Researcher: The target is the ribosomal processing cysteine protease Prp from Clostridium: MVKVGFVRSLGKIVSFKIKGHAMPKEKQLEVDLICSAISAISQTTIIGIEEVLKIKVKYDIDDGFLNLNLEGQTLKDIERCQVLLETMILGLKSVEITYGKYIKVEIEEV

The starting design is an 82-residue minibinder: SKAAKKELKDAIDSLEDLLDEVEKDEEVKESKIFKAFEKAARALIAMAEANIDEDNDETQKALALMLNPMKDLIEEFVEANQ

Structure prediction before any mutation:
Amino acid sequence: MVKVGFVRSLGKIVSFKIKGHAMPKEKQLEVDLICSAISAISQTTIIGIEEVLKIKVKYDIDDGFLNLNLEGQTLKDIERCQVLLETMILGLKSVEITYGKYIKVEIEEV
Amino acid sequence: SKAAKKELKDAIDSLEDLLDEVEKDEEVKESKIFKAFEKAARALIAMAEANIDEDNDETQKALALMLNPMKDLIEEFVEANQ
């Protein structure tokens, strides 16, 4: 299962973590396509923030782990990221509707 | 700007045209994988449309960037199933 966690602080998304692997209980092709959709949505969000908004964010990529954190960014720059981060949430939640056995999306309010 | 709005509108239209074309294929449109991709694509389109009239070129350009990989993924799926 892939677990996606967003953190919302004072109404703003300030971080996300994507952890785990889609475990094969079905055809490998189906699992690969779901992982590709998750990666496309999440990685283009990071690319949009860094390459289009020109905001250098703290992110880590490792096997079965992707993390982005806006700690240390100005309130203005955090605000500039919000449409992209909310779009990411909506895209991943839409995948979860059909494939909730392989992905879970949660938002933590702090 | 008119240029950033046009870029986003073109990305929206291109993805919608692809979805409409796939709906003509009875086997592909009933695929569980396509239905999941369509829901995700429609969610991205909805956010893009909510921002089409905003005066924010960087947001519009970044949203257009998010739509294109989803379109490419759907195209690859359709090609693999023909």
């Amino acid at each position: 299962m892939v677990k996606v966690g967003f953190v919302r602080s004072l109404g703003k998304i300030v971080s996300f973590k994507i952890k785990g692997h889609a475990m094969p209980k079905e055809k490998q092709l189906e699992v690969d396509l779901i992982c590709s959709a998750i990666s496309a949505i999440s990685q283009t969000t990071i690319i949009g923030i860094e390459e289009v908004l020109k905001i250098k964010v703290k992110y880590d990529i490792d096997d079965g782990f992707l993390n982005l954190n806006l700690e240390g960014q100005t309130l203005k720059d955090i605000e500039r990221c919000q449409v992209l981060l909310e779009t990411m949430i909506l895209g991943l939640k839409s995948v979860e509707i059909t494939y909730g056995k392989y992905i879970k999306v949660e938002i933590e309010e702090v | 700007s008119k240029a950033a709005k046009k870029e986003l509108k073109d990305a929206i239209d291109s993805l919608e045209d692809l979805l409409d074309e796939v709906e003509k294929d009875e086997e592909v449109k009933e695929s569980k994988i396509f239905k999941a991709f369509e829901k995700a694509a429609r969610a991205l389109i909805a956010m893009a449309e909510a921002n089409i009239d905003e005066d924010n070129d960087e947001t519009q350009k970044a949203l257009a960037l998010m739509l294109n990989p989803m379109k490419d993924l759907i195209e690859e799926f359709v090609e693999a199933n023909q």

How does it sit?

Modeller: Every structure and binding effect here comes from computation, not experiment. The binder's third helix lies along the target's Thr87 to Tyr99 stretch and also reaches target Leu33. Its fourth helix follows the target from Leu33 to Leu53 and meets Val83, Leu84 and Thr87. The contacts are largely hydrophobic, with a salt bridge from binder Glu58 to target Arg80.

Researcher: The starting design is our first working design. Does Leu73Ile bind more tightly?

Modeller: No, predicted binding is far weaker. Binder Leu73 rests against target Ser36 and Ala37, and the variant has no reliable placement. Isoleucine branches nearer the backbone, which may fit poorly in this setting.

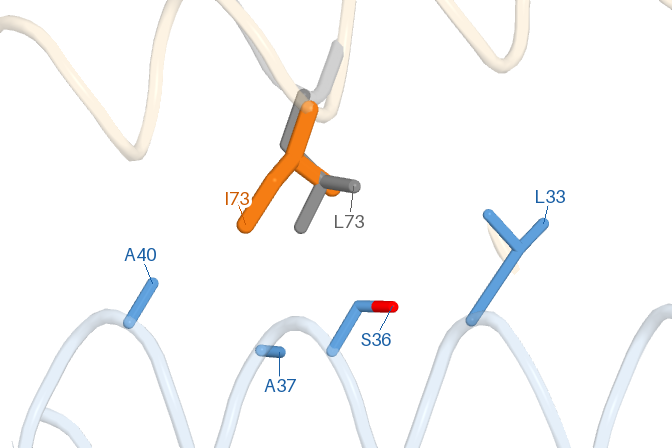
Leu73Ile near target Ser36 and Ala37, with the old side chain gray, the new one orange and target residues blue. Throughout, dashed lines are the polar contacts of just the one model drawn; some don't hold up in repeat predictions, and the text doesn't count them.

Researcher: Could Leu63His boost binding?

Modeller: No, it likely reduces binding sharply. Binder Leu63 nestles among target Val83, Leu84 and Thr87. The variant's position is uncertain, but a polar ring probably suits that greasy patch badly.

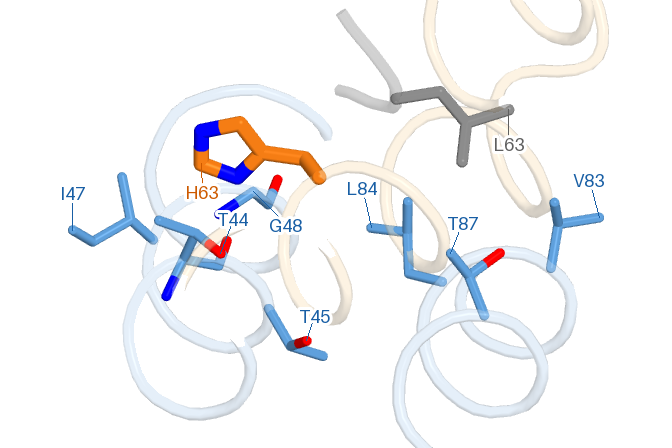
Leu63His, overlaid on the earlier pose, near target Val83, Leu84 and Thr87.

Researcher: Is Glu58Asp enhancing, neutral or detrimental?

Modeller: Strongly detrimental, as modelled. Binder Glu58 touches target Leu53 and pairs with Arg80. Aspartate keeps the charge with less reach, but no dependable complex emerges to show what is lost.

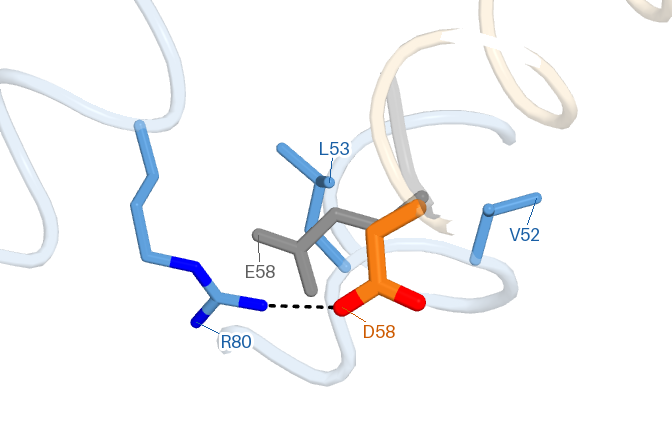
Glu58Asp near target Val52, Leu53 and Arg80.

Researcher: After Ala36Leu + Phe37Leu + Ala40Ile + Leu44Pro, does the binder attach better?

Modeller: No, it is predicted to attach far less well, with no settled pose. Binder Ala36 sits against target Thr98 and Tyr99, and Phe37 against target Leu33 and Ala37. Larger side chains at 36 and 40 may crowd the interface, and proline may disrupt the helix, but these effects cannot be separated.

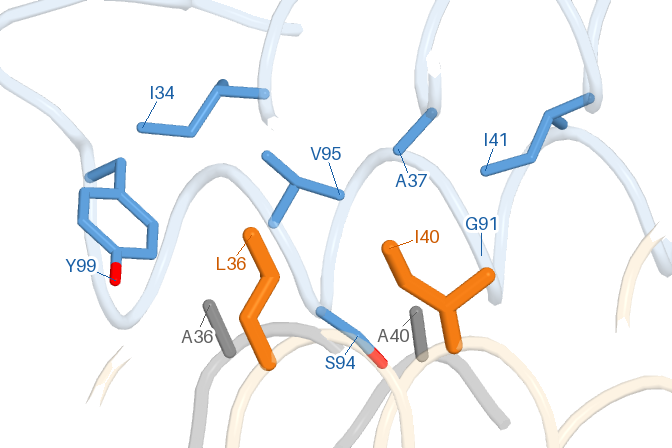
Ala36Leu and Ala40Ile near target Gly91, Ser94, Val95 and Tyr99.

Researcher: Does Leu73Val tighten binding?

Modeller: No, computed binding is much weaker, and the placement is unclear. Like isoleucine, valine branches close to the backbone, and this version of the binder may not accommodate that opposite target Ser36 and Ala37.

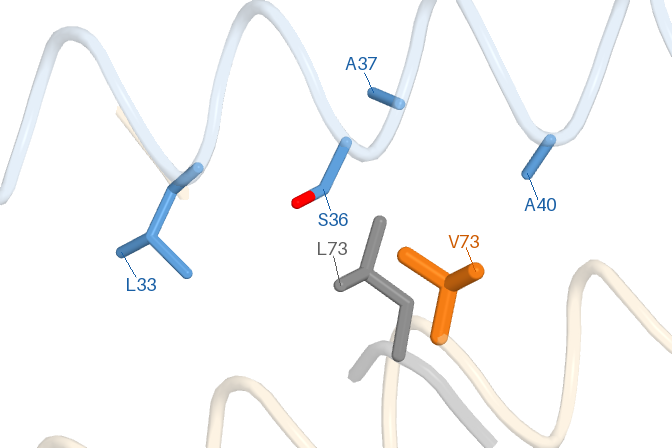
Leu73Val near target Leu33, Ser36 and Ala37.

Researcher: Could Ala40Gln + Ala43Tyr + Met47Gln + Thr59Tyr strengthen it?

Modeller: No, a steep drop is expected, without a trustworthy pose. Binder Ala43 and Met47 cover target Leu90, and Thr59 meets target Val83. Two bulky rings and two polar amides may overfill this close, mostly nonpolar contact.

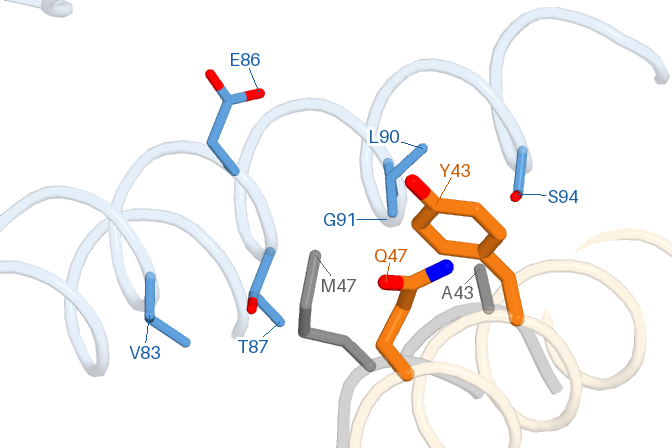
Met47Gln and Ala43Tyr, overlaid on the earlier pose, near target Thr87 and Leu90.

Researcher: How would you classify Lys39Arg + Asn56Asp?

Modeller: Enhancing, by prediction, and it becomes the working design. Binder Arg39 keeps lysine's contact with target Ile97 and adds Ser94, perhaps through its broader tip. Binder residue 56, in a loop, has no lasting target contact before or after. Neither mutation is tested alone.

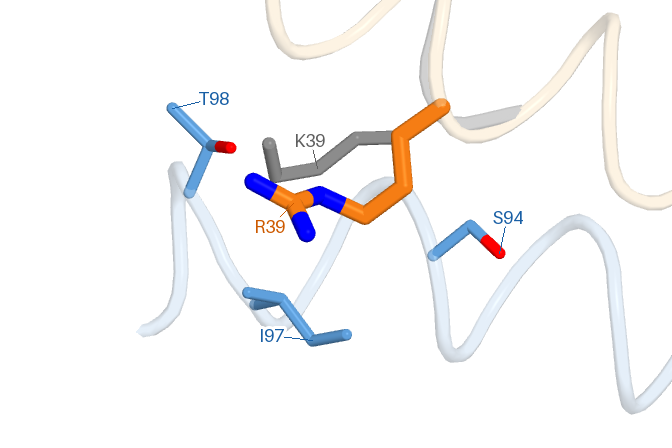
Lys39Arg near target Ser94, Ile97 and Thr98.

Researcher: Does the binder attach better with Lys32Ala?

Modeller: No, far less well in the model. The long stem of binder Lys32 lies against target Thr98 and Tyr99, whereas alanine only grazes them. Length seems valuable here.

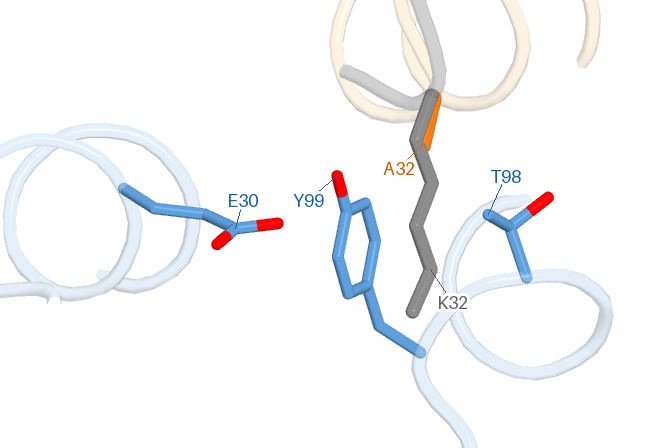
Lys32Ala near target Thr98 and Tyr99.

Researcher: Is binding tighter with Lys32Ile + Leu73Val?

Modeller: No, it is predicted to be far weaker, with no clear docking. Both mutations shorten binder side chains, one facing target Thr98 and Tyr99, the other Ser36 and Ala37. Leu73Val has already done poorly alone, so isoleucine's part is unknown.

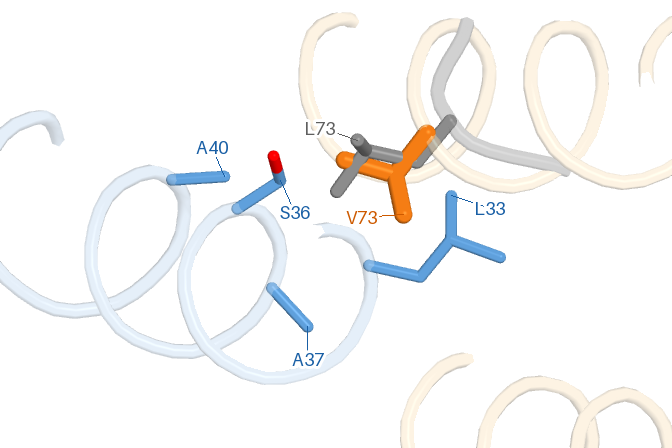
Leu73Val near target Ser36, Ala37 and Ala40.

Researcher: Could Ala36Pro + Asn51Lys + Ala62Lys + Leu73Ile improve binding?

Modeller: No, it likely weakens it greatly, and the pose is unresolved. Binder Ala62 fits against target Val52 and Leu84, an unpromising place for a long, charged lysine. Proline at 36 may also distort the binder's helix, and no single mutation can be blamed.

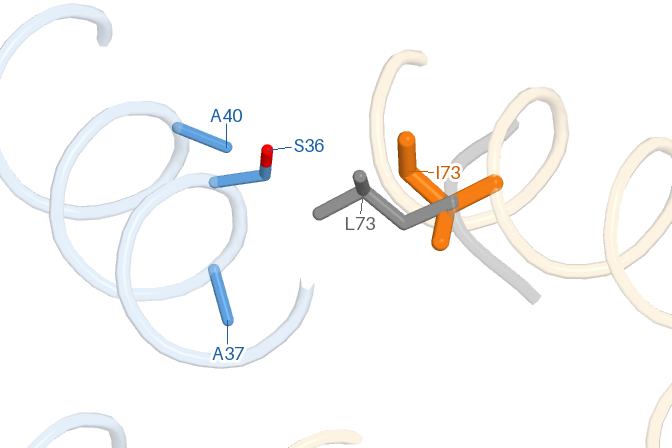
Leu73Ile, overlaid on the earlier pose, near target Ser36 and Ala37.

Researcher: What is the effect of Glu58Asp on the present working design?

Modeller: Detrimental, the prediction says. Binder Asp58 keeps the salt bridge to target Arg80 but gives up Leu53, while binder Asn51 gains target Val83. Charge alone apparently does not replace glutamate's packing here.

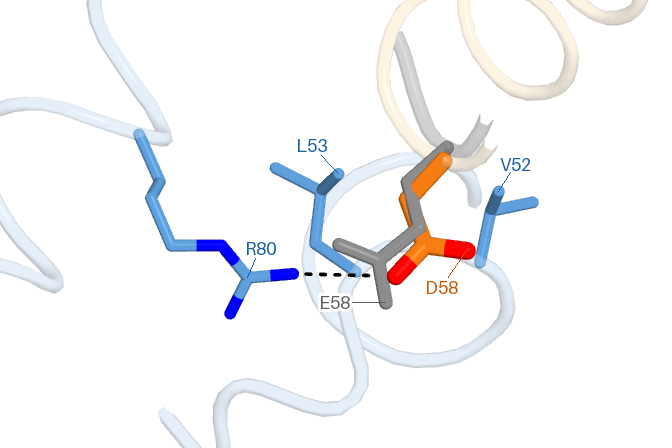
Glu58Asp beside target Leu53 and Arg80.

Researcher: Does Arg39Lys + Ala40Ser + Leu44Arg + Lys61Trp improve attachment?

Modeller: No, modelled attachment is far poorer, with no firm placement. The set removes the binder arginine that meets target Ser94 and Ile97, and alters three residues that only brush the target. Arg44 may bury a charge near target Thr87 and Gly91.

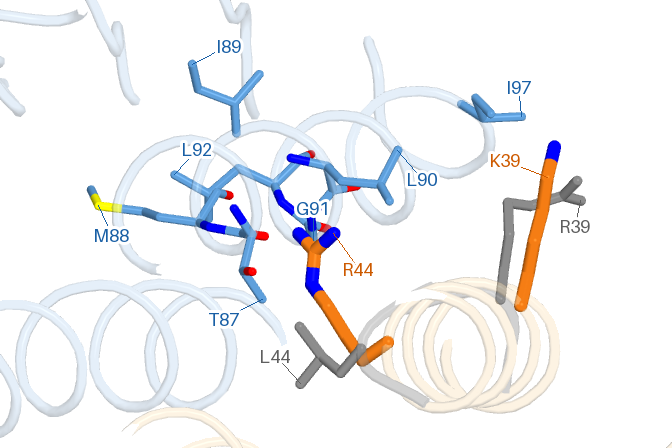
Leu44Arg and Arg39Lys, overlaid on the earlier pose, near target Thr87, Gly91 and Ile97.

Researcher: Does Thr59Ile + Leu73Val bind more tightly?

Modeller: No, predicted binding falls a long way. Isoleucine replaces the binder threonine facing target Val83, seemingly a fair hydrophobic match, but it comes with Leu73Val and the complex is too uncertain to interpret.

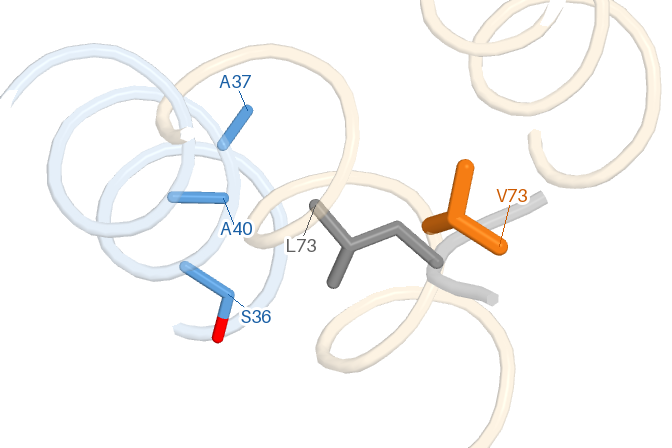
Leu73Val, overlaid on the earlier pose, near target Ser36, Ala37 and Ala40.

Researcher: Could Ile33Leu + Glu58Asp + Thr59Ile + Leu73Val boost binding?

Modeller: Yes, it likely boosts binding greatly, and all four carry into the working design. Binder Leu33 retains isoleucine's contacts, including the backbone hydrogen bond to target Tyr99, and adds packing against target Ile34 and Tyr99. Binder Asp58 now lies against target Val52 and Leu53, while binder Asp56 takes over the salt bridge to Arg80. Ile59 shifts from target Val83 to Arg80, and Val73 holds leucine's contacts. Elsewhere, binder Leu44 gains target Thr87 and Ala62 gains Gly48, while Leu63 loses Thr87 and Leu65 loses Ile47.

Three of these mutations appear in earlier losing trials, so their effects seem to depend on context. Ile33Leu is the newcomer, but it is never tested alone.

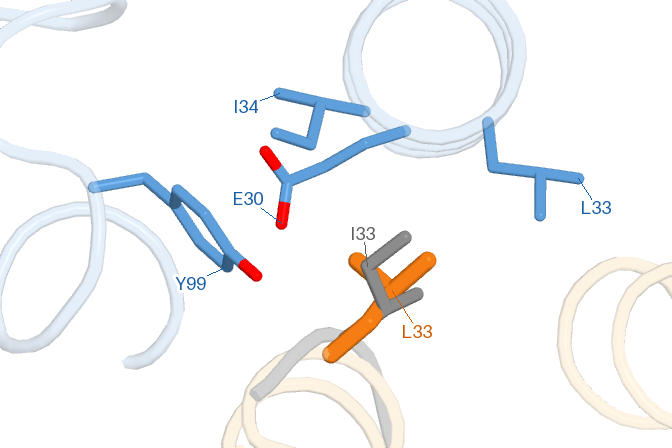
Ile33Leu near target Glu30, Leu33, Ile34 and Tyr99.

Researcher: Is Leu33Met + Ala62Ser enhancing, neutral or detrimental?

Modeller: Detrimental, as computed. Binder Met33 keeps leucine's partners, Ser62 hydrogen-bonds to the backbone of target Gly48, and binder Leu63 and Leu65 recover their lost contacts. None of that explains the decline, though burying a hydroxyl or ordering a flexible methionine may carry a cost.

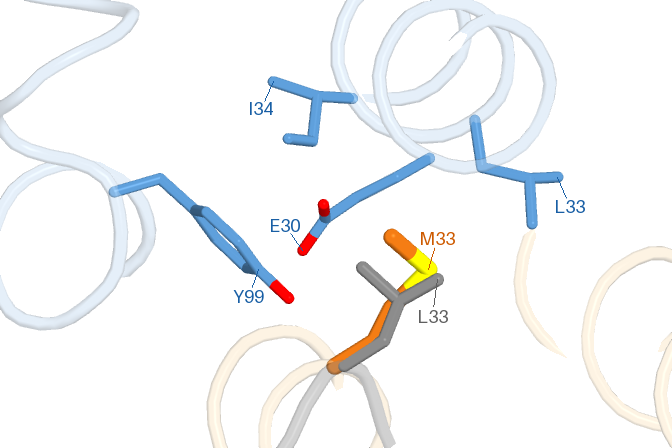
Leu33Met near target Glu30, Leu33, Ile34 and Tyr99.

Researcher: After Phe37Trp + Ala43Leu + Ile59Val + Lys61Glu, is attachment better?

Modeller: No, it is expected to be much worse. Binder Trp37 trades target Leu33 for Ala37 and Val95, and Leu43 only skims target Leu90. Val59 moves from target Arg80 to Leu53, and Glu61 meets target Val52. Binder Lys32 also loses target Tyr99, and binder Leu33 loses Ile34, suggesting that the added bulk unseats the third helix.

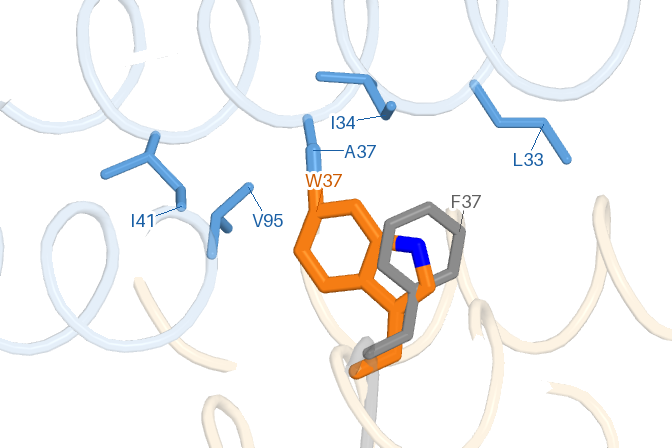
Phe37Trp near target Leu33, Ala37 and Val95.

Researcher: Does Pro69Gly give tighter binding?

Modeller: Yes, predicted binding is tighter, making this the working design. Binder Pro69 presses on target Ala40, Ile41 and Thr44, while glycine hardly reaches the target. However, binder Leu63 gains target Thr87, Leu65 gains Ile47 and Met66 gains Leu84, although Val73 loses Ser36. Removing proline restores a backbone NH and may let the helix settle more comfortably.

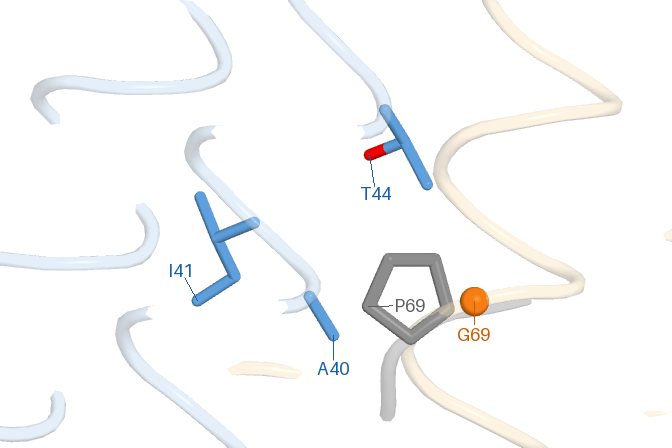
Pro69Gly near target Ala40, Ile41 and Thr44.

Researcher: Could Leu33Trp strengthen binding?

Modeller: No, it likely reduces it. Binder Trp33 keeps target Leu33 and the backbone hydrogen bond, but stops packing against Glu30, Ile34 and Tyr99. Binder Phe77 gains target Asp32 and Ser36, while binder Val73, Glu76 and Ala80 each lose a contact. The large ring probably displaces that end of the interface.

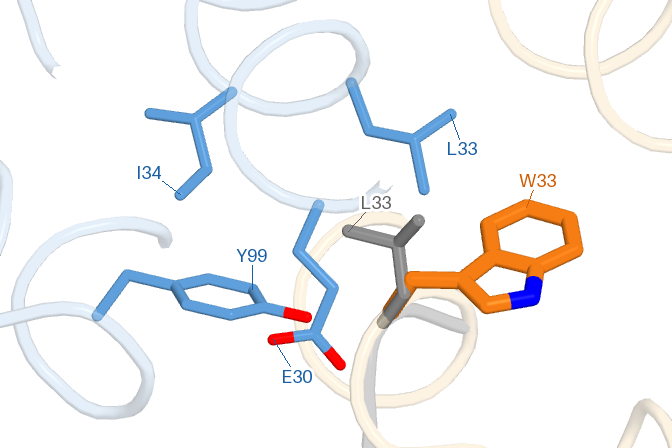
Leu33Trp near target Glu30, Leu33, Ile34 and Tyr99.

Researcher: Which design is best overall?

Modeller: The one carrying Ile33Leu + Lys39Arg + Asn56Asp + Glu58Asp + Thr59Ile + Pro69Gly + Leu73Val, which has a confidently modelled interface and far better predicted binding than the start: SKAAKKELKDAIDSLEDLLDEVEKDEEVKESKLFKAFERAARALIAMAEANIDEDDDDIQKALALMLNGMKDVIEEFVEANQ

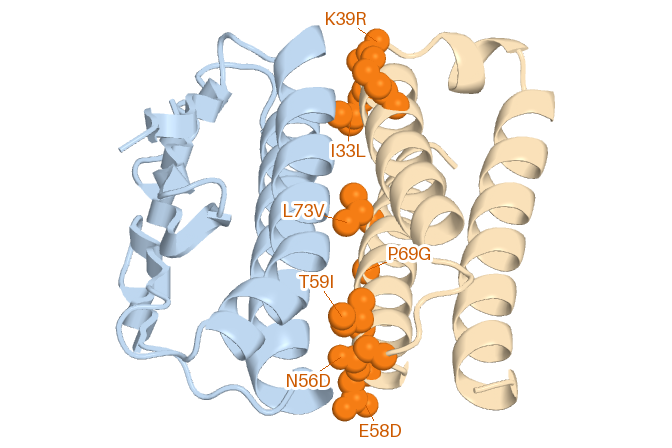
The final complex, with the target pale blue, the binder pale orange and side chains that differ from the start as orange spheres.

Researcher: What does this target want from a binder?

Modeller: The predictions favor two closely fitted, largely nonpolar helices. On the binder's third helix, they favor a long Lys32 against target Thr98 and Tyr99, leucine at 33 beside target Ile34, and Arg39 reaching target Ser94, Ile97 and Thr98. Phe37, Met47 and small alanines at 36 and 43 complete that face, though they are only varied in groups.

On the fourth helix, they favor a small Ala62, hydrophobic Leu63 and Met66 around target Leu84 and Thr87, and glycine over proline at 69. An acidic binder residue pairs with target Arg80, from position 56 in the best design.

They argue against shortening binder residue 32, tryptophan at 33, histidine at 63 and, less certainly, bulk, charge or proline at snug helical sites. Asp58 and Val73 are favored only in combination with other mutations, so each needs judging in the design that will carry it.